# Fitting a helical minibinder to an Aspergillus But2 domain protein

How can two helices grip a surface that mixes oily side chains, charges and exposed backbone? Covering a nonpolar patch releases water, but covering a polar group costs energy unless it finds a new partner. That is the problem posed by this mostly β-strand site on an Aspergillus protein, the Ubiquitin 3 binding protein But2 C-terminal domain-containing protein. The sequence shown may be just one of its domains.

Target: MFNPRALDSNNPHNHFPGPRFAVNREGDDQKVKSVITFQPLMNREKTCTVAIKIPAMLEGQYAHGLTTMEVWTVDRSETPTWDNQPHKDQSVGKATFPTWEVQQGWLQRFMPLDCEEQMSYMVELSYPKGGGNIILWNQLMGKQGAPPIGWRILQGGC

Starting binder, 63 residues: SVREREEAILRVLARIRRTYFYADFRSGDDREKRRALRILHRLNRIDAGVRRIFKPLKERFDN

The two are predicted to dock like this:
């Protein structure tokens, strides 16, 4: 449904559409953030929850250092760049992306919100400060019999 | 000090990690991305090894 769009401080005017999610902090300085956009099914009565899912022993992911992420709702932006970042509105939570081997997979859900036609989130590294980075190929594992991976929007239900 | 020596080695690893992070992140070529990601994983193993070697040394000679 979407490709992540990276905001790269070393190329502050450039647009970087996916297919991968990336965040990077060098020392205390954010260097790369990602913007993730969903188009939920039109059902105004359903709740939408941004989530990330990583199956065990996945080839398409990497993390090192201090990897606590914070996820923010942001204004709609068609071509976000480092110099033209969408405005952060509301934190929907934090999670520490695994730097260890995950035996049974890893799923993190964030704060549920009312569904909208288009929902955008920005992900950056949060406290504690210090070097950290994450790479994830969103939608990389759509193979038959493999669970879907990466960032997703969960609608309705539980 | 032993801690300063460990930090210097880890700093070198961080410079190399930066190179391959951006090679993976910006490349349009899947083969290059997979190669860079493999190197990043190897760098994580080296980082863990350096920390494992230096831990008892720091405890013994921490100045």

At the outset, the binder's first helix lays F21, Y22 and F25 on the target's strands, while its R18, D24 and R26 form salt bridges to target E26, R20 and D8, respectively. The second helix runs past target W137, Y62 and H64.

All structures and changes in binding here are predictions, not measurements. Each round makes swaps in the binder and compares the result with the parent sequence, the best design so far. Swaps come in pairs, so their individual effects are usually uncertain.

## Round 1: R to N at position 18, Y to L at position 22

Do these swaps tend to improve or spoil predicted binding?

Result: They spoil it badly, leaving no reliable pose. In the parent, R18 pairs with target E26, while Y22 hydrogen-bonds to target N10 and N24 and rests on V32. Asparagine has no charge and leucine no hydroxyl, so lost polar pairing is a plausible cause.

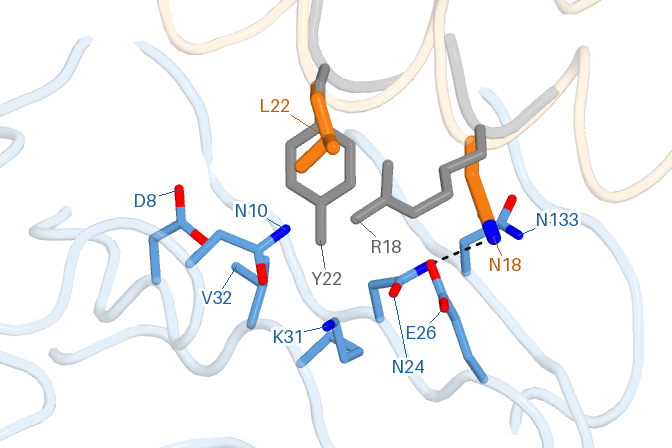
The swaps at binder positions 18 and 22 near target N10, N24, E26 and V32, with old side chains gray, new ones orange and target residues blue. Only one of the repeated predictions is pictured each time, with dashes for its possible hydrogen bonds; the description keeps to bonds found in a majority of the models.

## Round 2: R to K at position 17, F to K at position 25

Is this pair predicted to be beneficial, detrimental or neutral?

Result: Strongly detrimental, and the binder's placement becomes uncertain. The parent's R17 hydrogen-bonds to target Y62 and H64, which the shorter lysine may not manage. Its F25 covers target A6, D8, A22 and V32, a largely nonpolar patch where a charge would probably be hard to bury.

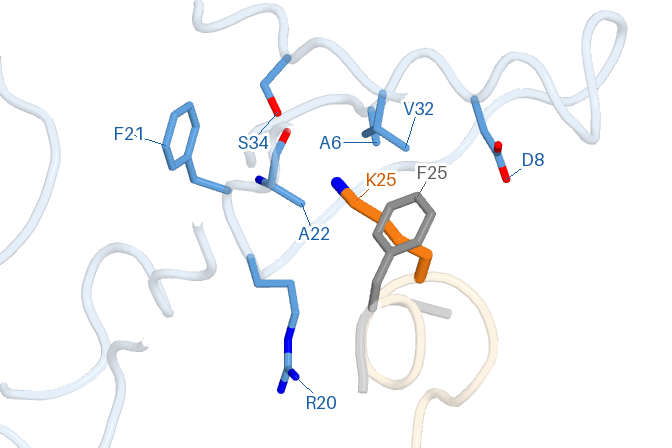
F to K at position 25, overlaid on the parent's pose, near target A6, D8, A22 and V32.

## Round 3: R to Q at position 34, L to I at position 40

Does this combination help or hurt in the model?

Result: It hurts greatly, and no dependable pose emerges. Binder R34 only grazes target W137, and L40 leans on target Y62. Isoleucine branches closer to the backbone and may fit differently, but these modest contacts do not explain so large a loss.

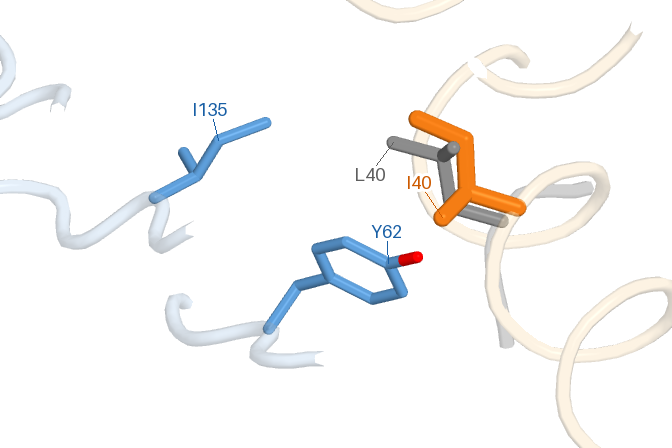
L to I at position 40, overlaid on the parent's pose, beside target Y62 and I135.

## Round 4: R to M at position 17, F to Y at position 25

Is the target expected to gain a stronger partner than the parent sequence?

Result: No, a much weaker one, with no trustworthy placement. Methionine cannot reproduce R17's hydrogen bonds to target Y62 and H64. Tyrosine keeps the ring at position 25 but brings a hydroxyl toward target A6, A22 and V32. Either could be responsible.

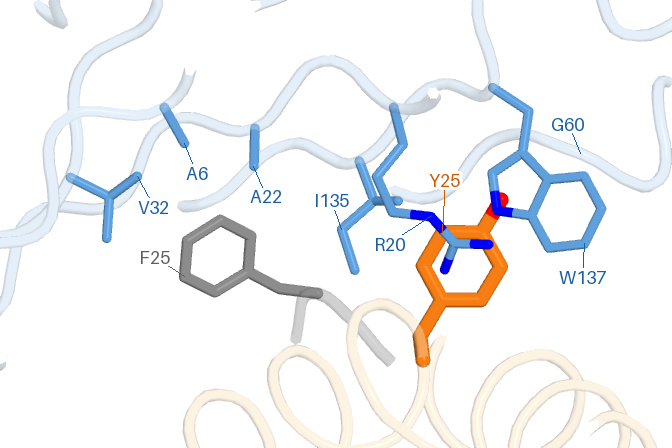
F to Y at position 25, superposed on the parent's pose, with target A6, R20, A22 and V32.

## Round 5: F to Y at position 25, R to N at position 26

Is binding predicted to improve or suffer?

Result: It suffers severely, and the pose is unresolved. Asparagine cannot replace R26's salt bridge to target D8. Tyrosine at 25 has now accompanied two large losses, which casts suspicion on it without isolating it.

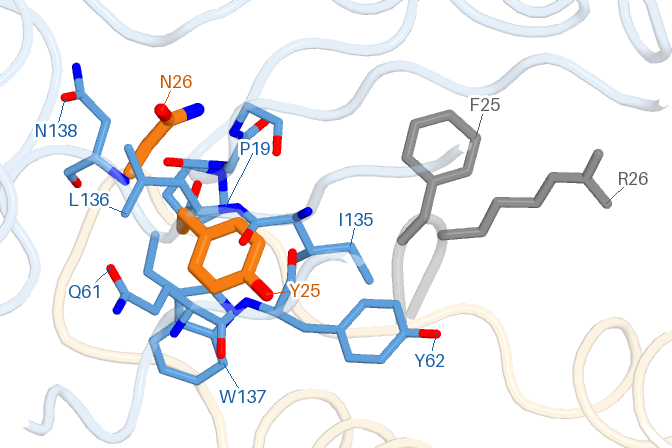
The swaps at positions 25 and 26, overlaid on the parent's pose, with target R20, F21, I135 and W137.

## Round 6: R to L at position 18, K to E at position 33

Which label fits the prediction: beneficial, detrimental or neutral?

Result: Highly detrimental, with no credible docking. Binder K33 lies against target W137 and near the like charge of target R20, so glutamate looks attractive on paper. Any benefit is hidden in a pair that also removes R18's salt bridge to target E26.

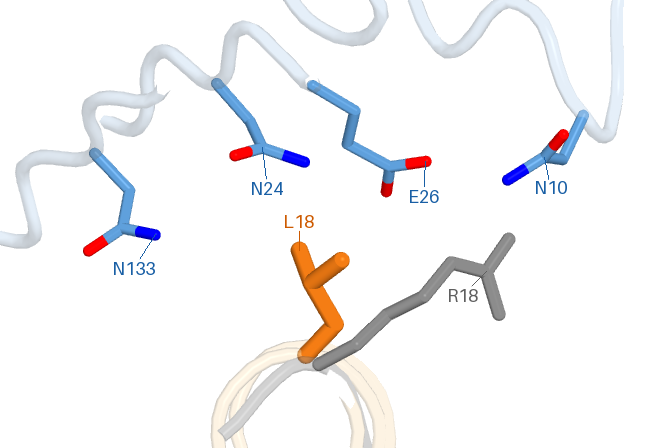
R to L at position 18, superposed on the parent's pose, near target N24, E26 and N133.

## Round 7: R to E at position 34, L to V at position 37

Are these swaps expected to help or hurt?

Result: They hurt, and the model cannot place the binder with confidence. The parent's L37 reaches target G60 and Y62, and the shorter valine may fall short. Position 34 only brushes target W137, although reversing its charge could matter too.

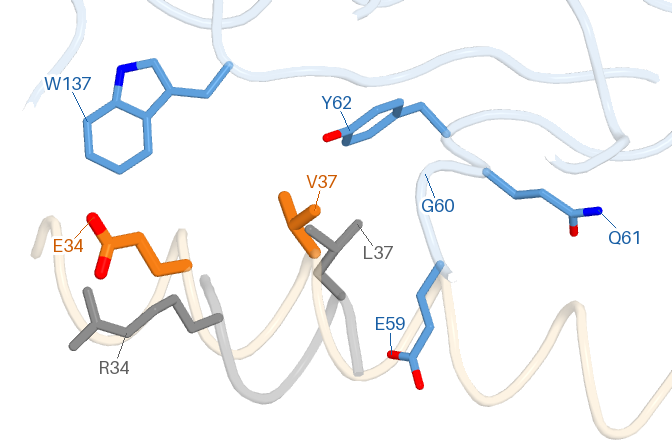
The swaps at positions 34 and 37 beside target G60, Y62 and W137.

## Round 8: R to Y at position 17, K to E at position 33

Does this make a stronger predicted partner for the target?

Result: No, a far weaker one, whose position is unclear. A rigid tyrosine may not reach target Y62 and H64 as R17 does. Glutamate at 33 again brings no rescue, despite replacing a positive charge near target R20.

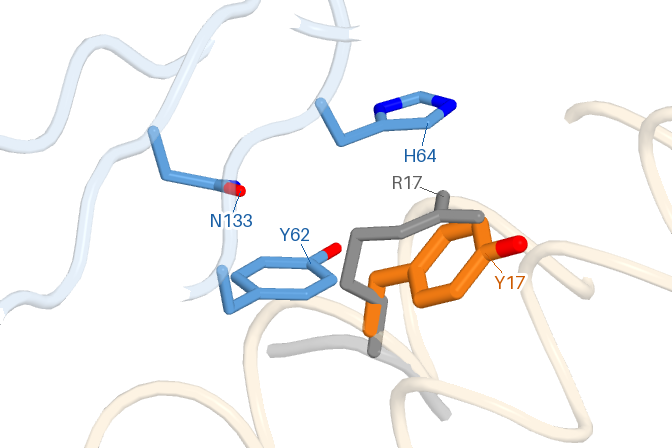
R to Y at position 17, overlaid on the parent's pose, near target Y62, H64 and N133.

## Round 9: D to F at position 24, H to K at position 41

Does this pair improve or spoil modelled binding?

Result: It improves it greatly, and this design becomes the parent sequence. Binder D24 forms a salt bridge and a backbone hydrogen bond with target R20, and touches I135. F24 trades those bonds for packing across target R20, I135 and W137, suggesting that this patch prefers a ring to a charge.

Binder K41 gives up histidine's packing on target Y62, keeps the hydrogen bond to the Q61 backbone and adds one to the E59 backbone. A long, flexible amine suits exposed backbone carbonyls. Binder D30 and L37 also gain contact with target W137, while Y22 loses its bond to target N10. Neither swap can claim the gain alone.

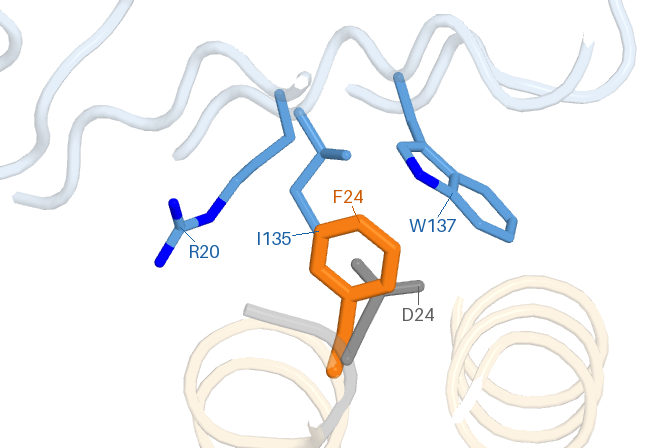
D to F at position 24 among target R20, I135 and W137.

## Round 10: F to R at position 24, L to F at position 37

Is the computed effect beneficial, detrimental or neutral?

Result: Very detrimental. Binder R24 still touches target I135 and W137 but no longer packs on R20, whose charge it shares. Binder F37 lies along target G60, Q61 and Y62, abandoning leucine's contacts with I135 and W137. Both swaps appear to weaken the same nonpolar cluster.

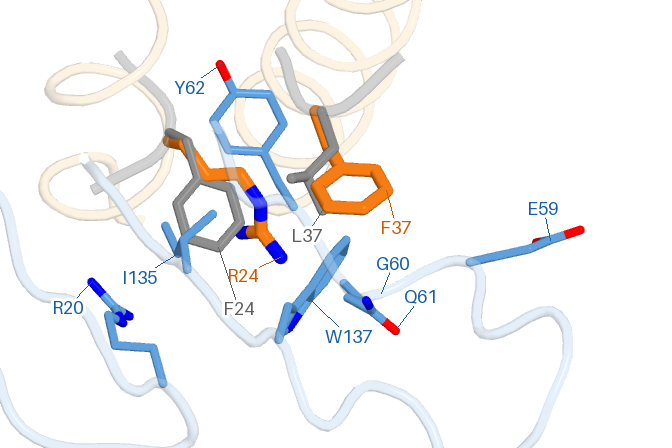
The swaps at positions 24 and 37 with target R20, Y62, I135 and W137.

## Round 11: F to Y at position 25, K to H at position 41

Do these swaps help or hurt predicted binding?

Result: They hurt. Binder Y25 gains hydrogen bonds to target D8 and, through backbone, R20, but loses contact with A22. H41 regains target Y62 but loses the E59 backbone. New hydrogen bonds need not pay, perhaps because the groups involved must first shed water.

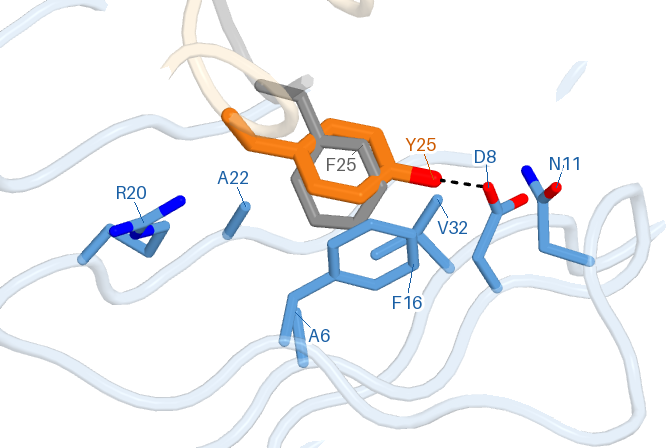
F to Y at position 25 near target D8, R20, A22 and V32.

## Round 12: D to P at position 30, L to R at position 37

Does the model give the target a stronger partner?

Result: No, a much weaker one. Binder P30 loses aspartate's contact with target W137. R37 hydrogen-bonds to the backbone of target L58 and Q61, leaving Y62, I135 and W137, while K41 loses its bond to target E59. Polar contacts seem a poor replacement for leucine's packing, though proline may also disturb the helix.

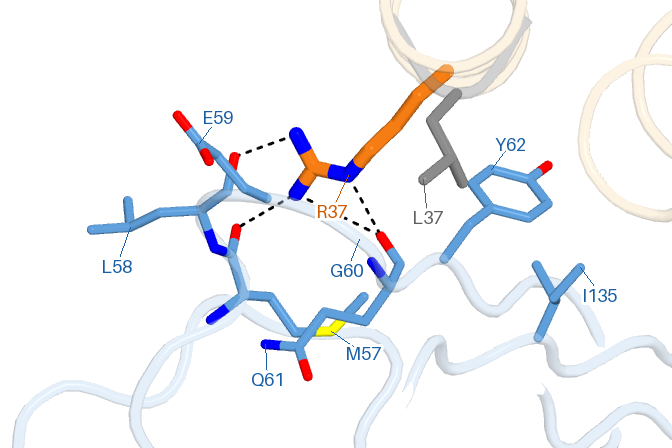
L to R at position 37 beside target L58, E59, Q61 and I135.

## Round 13: F to E at position 24, K to H at position 41

Is this combination expected to improve or spoil binding?

Result: It spoils it considerably. Binder E24 restores a salt bridge to target R20 but loses W137, and binder L37 slips off target I135 and W137. H41 holds only the target's Q61 backbone. Round 11 carries the same histidine and loses less, suggesting that the ring at 24 matters more than the salt bridge.

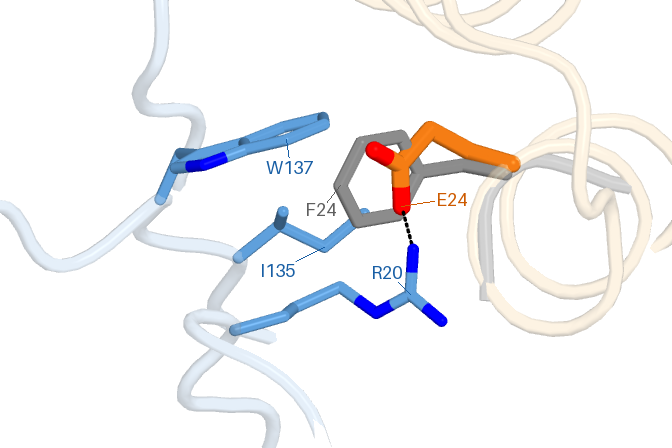
F to E at position 24 with target R20, I135 and W137.

## Round 14: K to W at position 33, L to Y at position 37

Does the prediction come out beneficial, detrimental or neutral?

Result: Heavily detrimental. Binder W33 packs on target W137, as lysine does, without the charge clash. But Y37 lies along the target from E59 to Y62, bonding to backbone and leaving I135 and W137, and binder F24 also loses W137. As in round 10, a ring at 37 seems unable to take leucine's place.

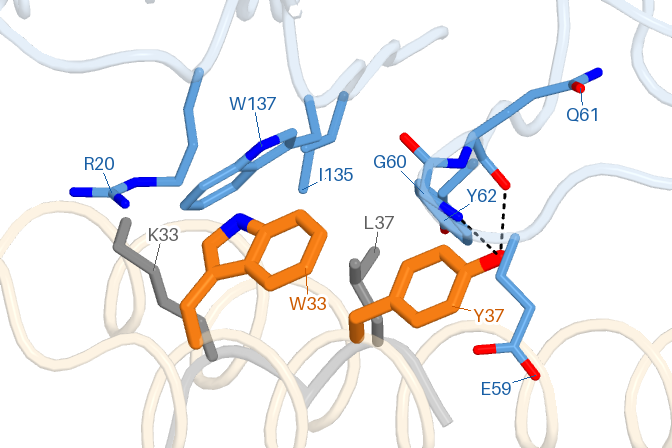
The swaps at positions 33 and 37 near target G60, Q61, Y62 and W137.

## Round 15: F to W at position 24, F to L at position 25

In the model, does this pair help or hurt?

Result: It helps, and both swaps pass into the parent sequence. Binder W24 keeps target R20, I135 and W137 and extends to the target's F21. L25 gives up target A6 and A22, keeps D8, F16 and V32, and gains packing and a backbone hydrogen bond with R20. Binder F21 now touches target A22, and binder S27 makes a backbone hydrogen bond with target R20. The larger ring and smaller neighbour may fit better together.

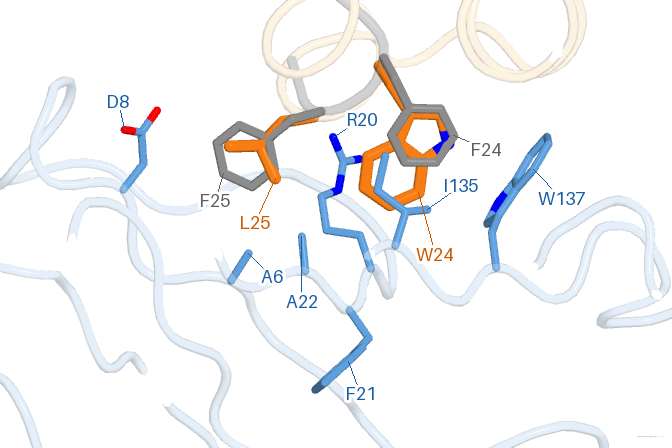
The swaps at positions 24 and 25 among target R20, F21, I135 and W137.

## Round 16: K to L at position 33, K to N at position 41

Is this a stronger predicted partner than the parent sequence?

Result: No, a weaker one. Binder L33 keeps target W137 and removes the repulsion with R20. The parent's K41, however, bonds to the backbone of target L58, E59 and Q61, and N41 retains only Q61 while touching Y62. Lost reach is a likely cause, consistent with the histidine variants.

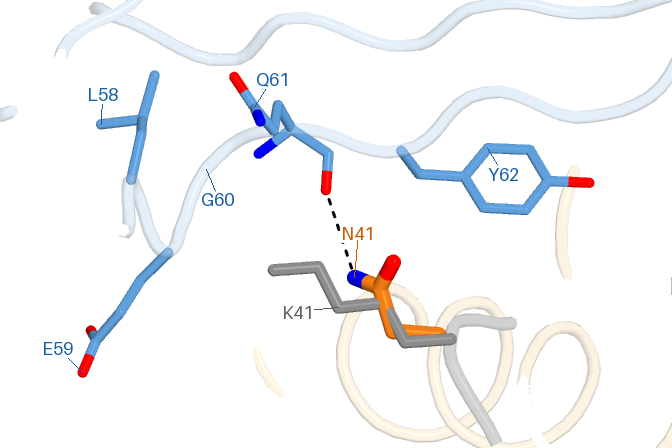
K to N at position 41 beside target L58, E59, Q61 and Y62.

## Round 17: R to N at position 26, K to R at position 33

Do these swaps tend to improve or spoil computed binding?

Result: They seem to do neither, so the parent stays. Binder N26 loses the salt bridge to target D8 and the packing on F16, making only glancing contacts. R33 behaves like lysine, touching target W137 near R20. The salt bridge appears dispensable in this design, unless the swaps offset each other.

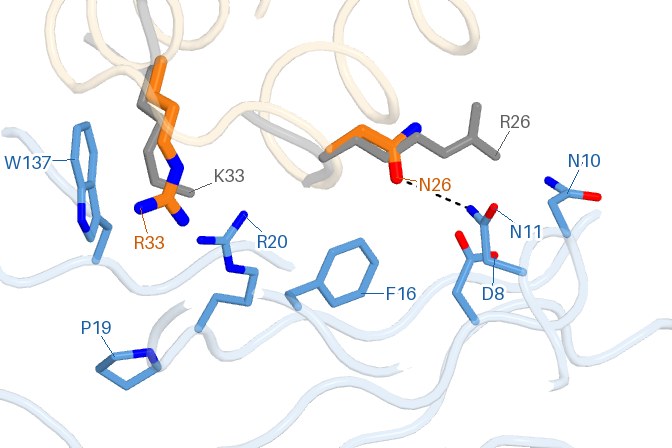
The swaps at positions 26 and 33 with target D8, F16, R20 and W137.

## Round 18: R to H at position 17, R to Y at position 26

Is the expected effect beneficial, detrimental or neutral?

Result: Detrimental, and the binder adopts a different pose. H17 meets target R20 and W137 instead of Y62 and H64. Binder Y26 keeps target F16 and bonds to the H15 backbone, but loses D8. Since position 26 tolerates asparagine in round 17, losing R17 is the likelier cause, though tyrosine may contribute.

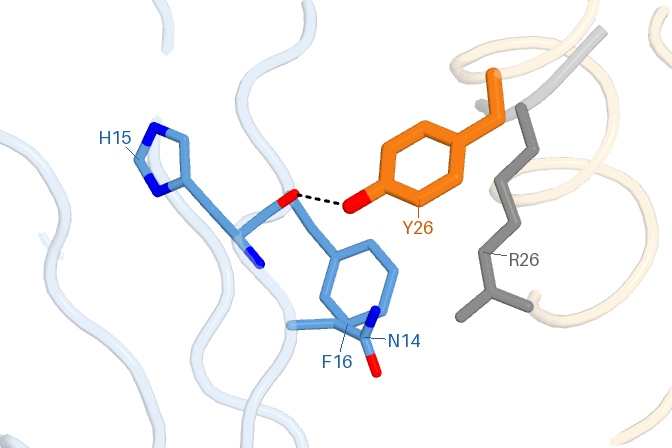
R to Y at position 26 near target N14, H15 and F16, with the old binder superposed on the new pose.

## The resulting design

The best design comes from round 15 and differs from the start at W24, L25 and K41. It is predicted to bind far better, with a confidently modelled interface.

Final binder: SVREREEAILRVLARIRRTYFYAWLRSGDDREKRRALRILKRLNRIDAGVRRIFKPLKERFDN

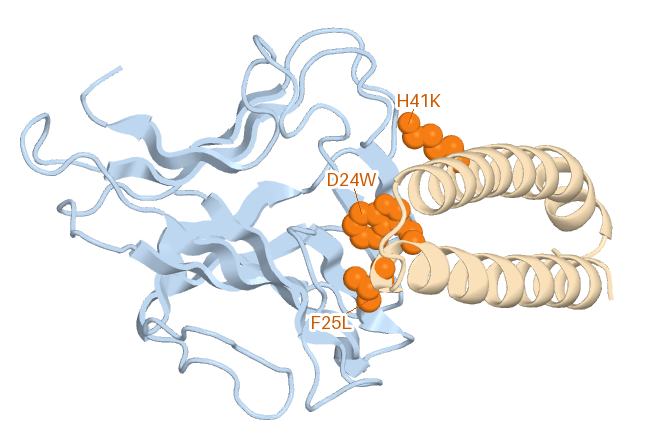
The whole final complex, with the target pale blue, the binder pale orange and the changed side chains as orange spheres.

## What does this target want from a binder?

The predictions favor a large aromatic at binder position 24, covering target R20, I135 and W137, with leucine at 37 bridging that patch to target Y62. Beside tryptophan at 24, they favor leucine at 25. At 41 they favor lysine, long enough to reach the target's backbone at L58, E59 and Q61.

They also favor keeping binder R17 against target Y62 and H64, and R18 against E26, since every pair replacing either fares worse. Binder F21, Y22, L40 and N44 add further contacts but are little tested or untested. Positions 26 and 33 allow some freedom, and no pair that removes the positive charge at 33 brings a gain.

The choices to avoid, all judged from paired swaps, are a charge at 24, lysine or tyrosine at 25, a ring, arginine or valine at 37, and a shorter side chain at 41. Overall, the predictions favor well-fitted nonpolar packing around target I135 and W137, with long, positively charged side chains reaching the polar groups nearby.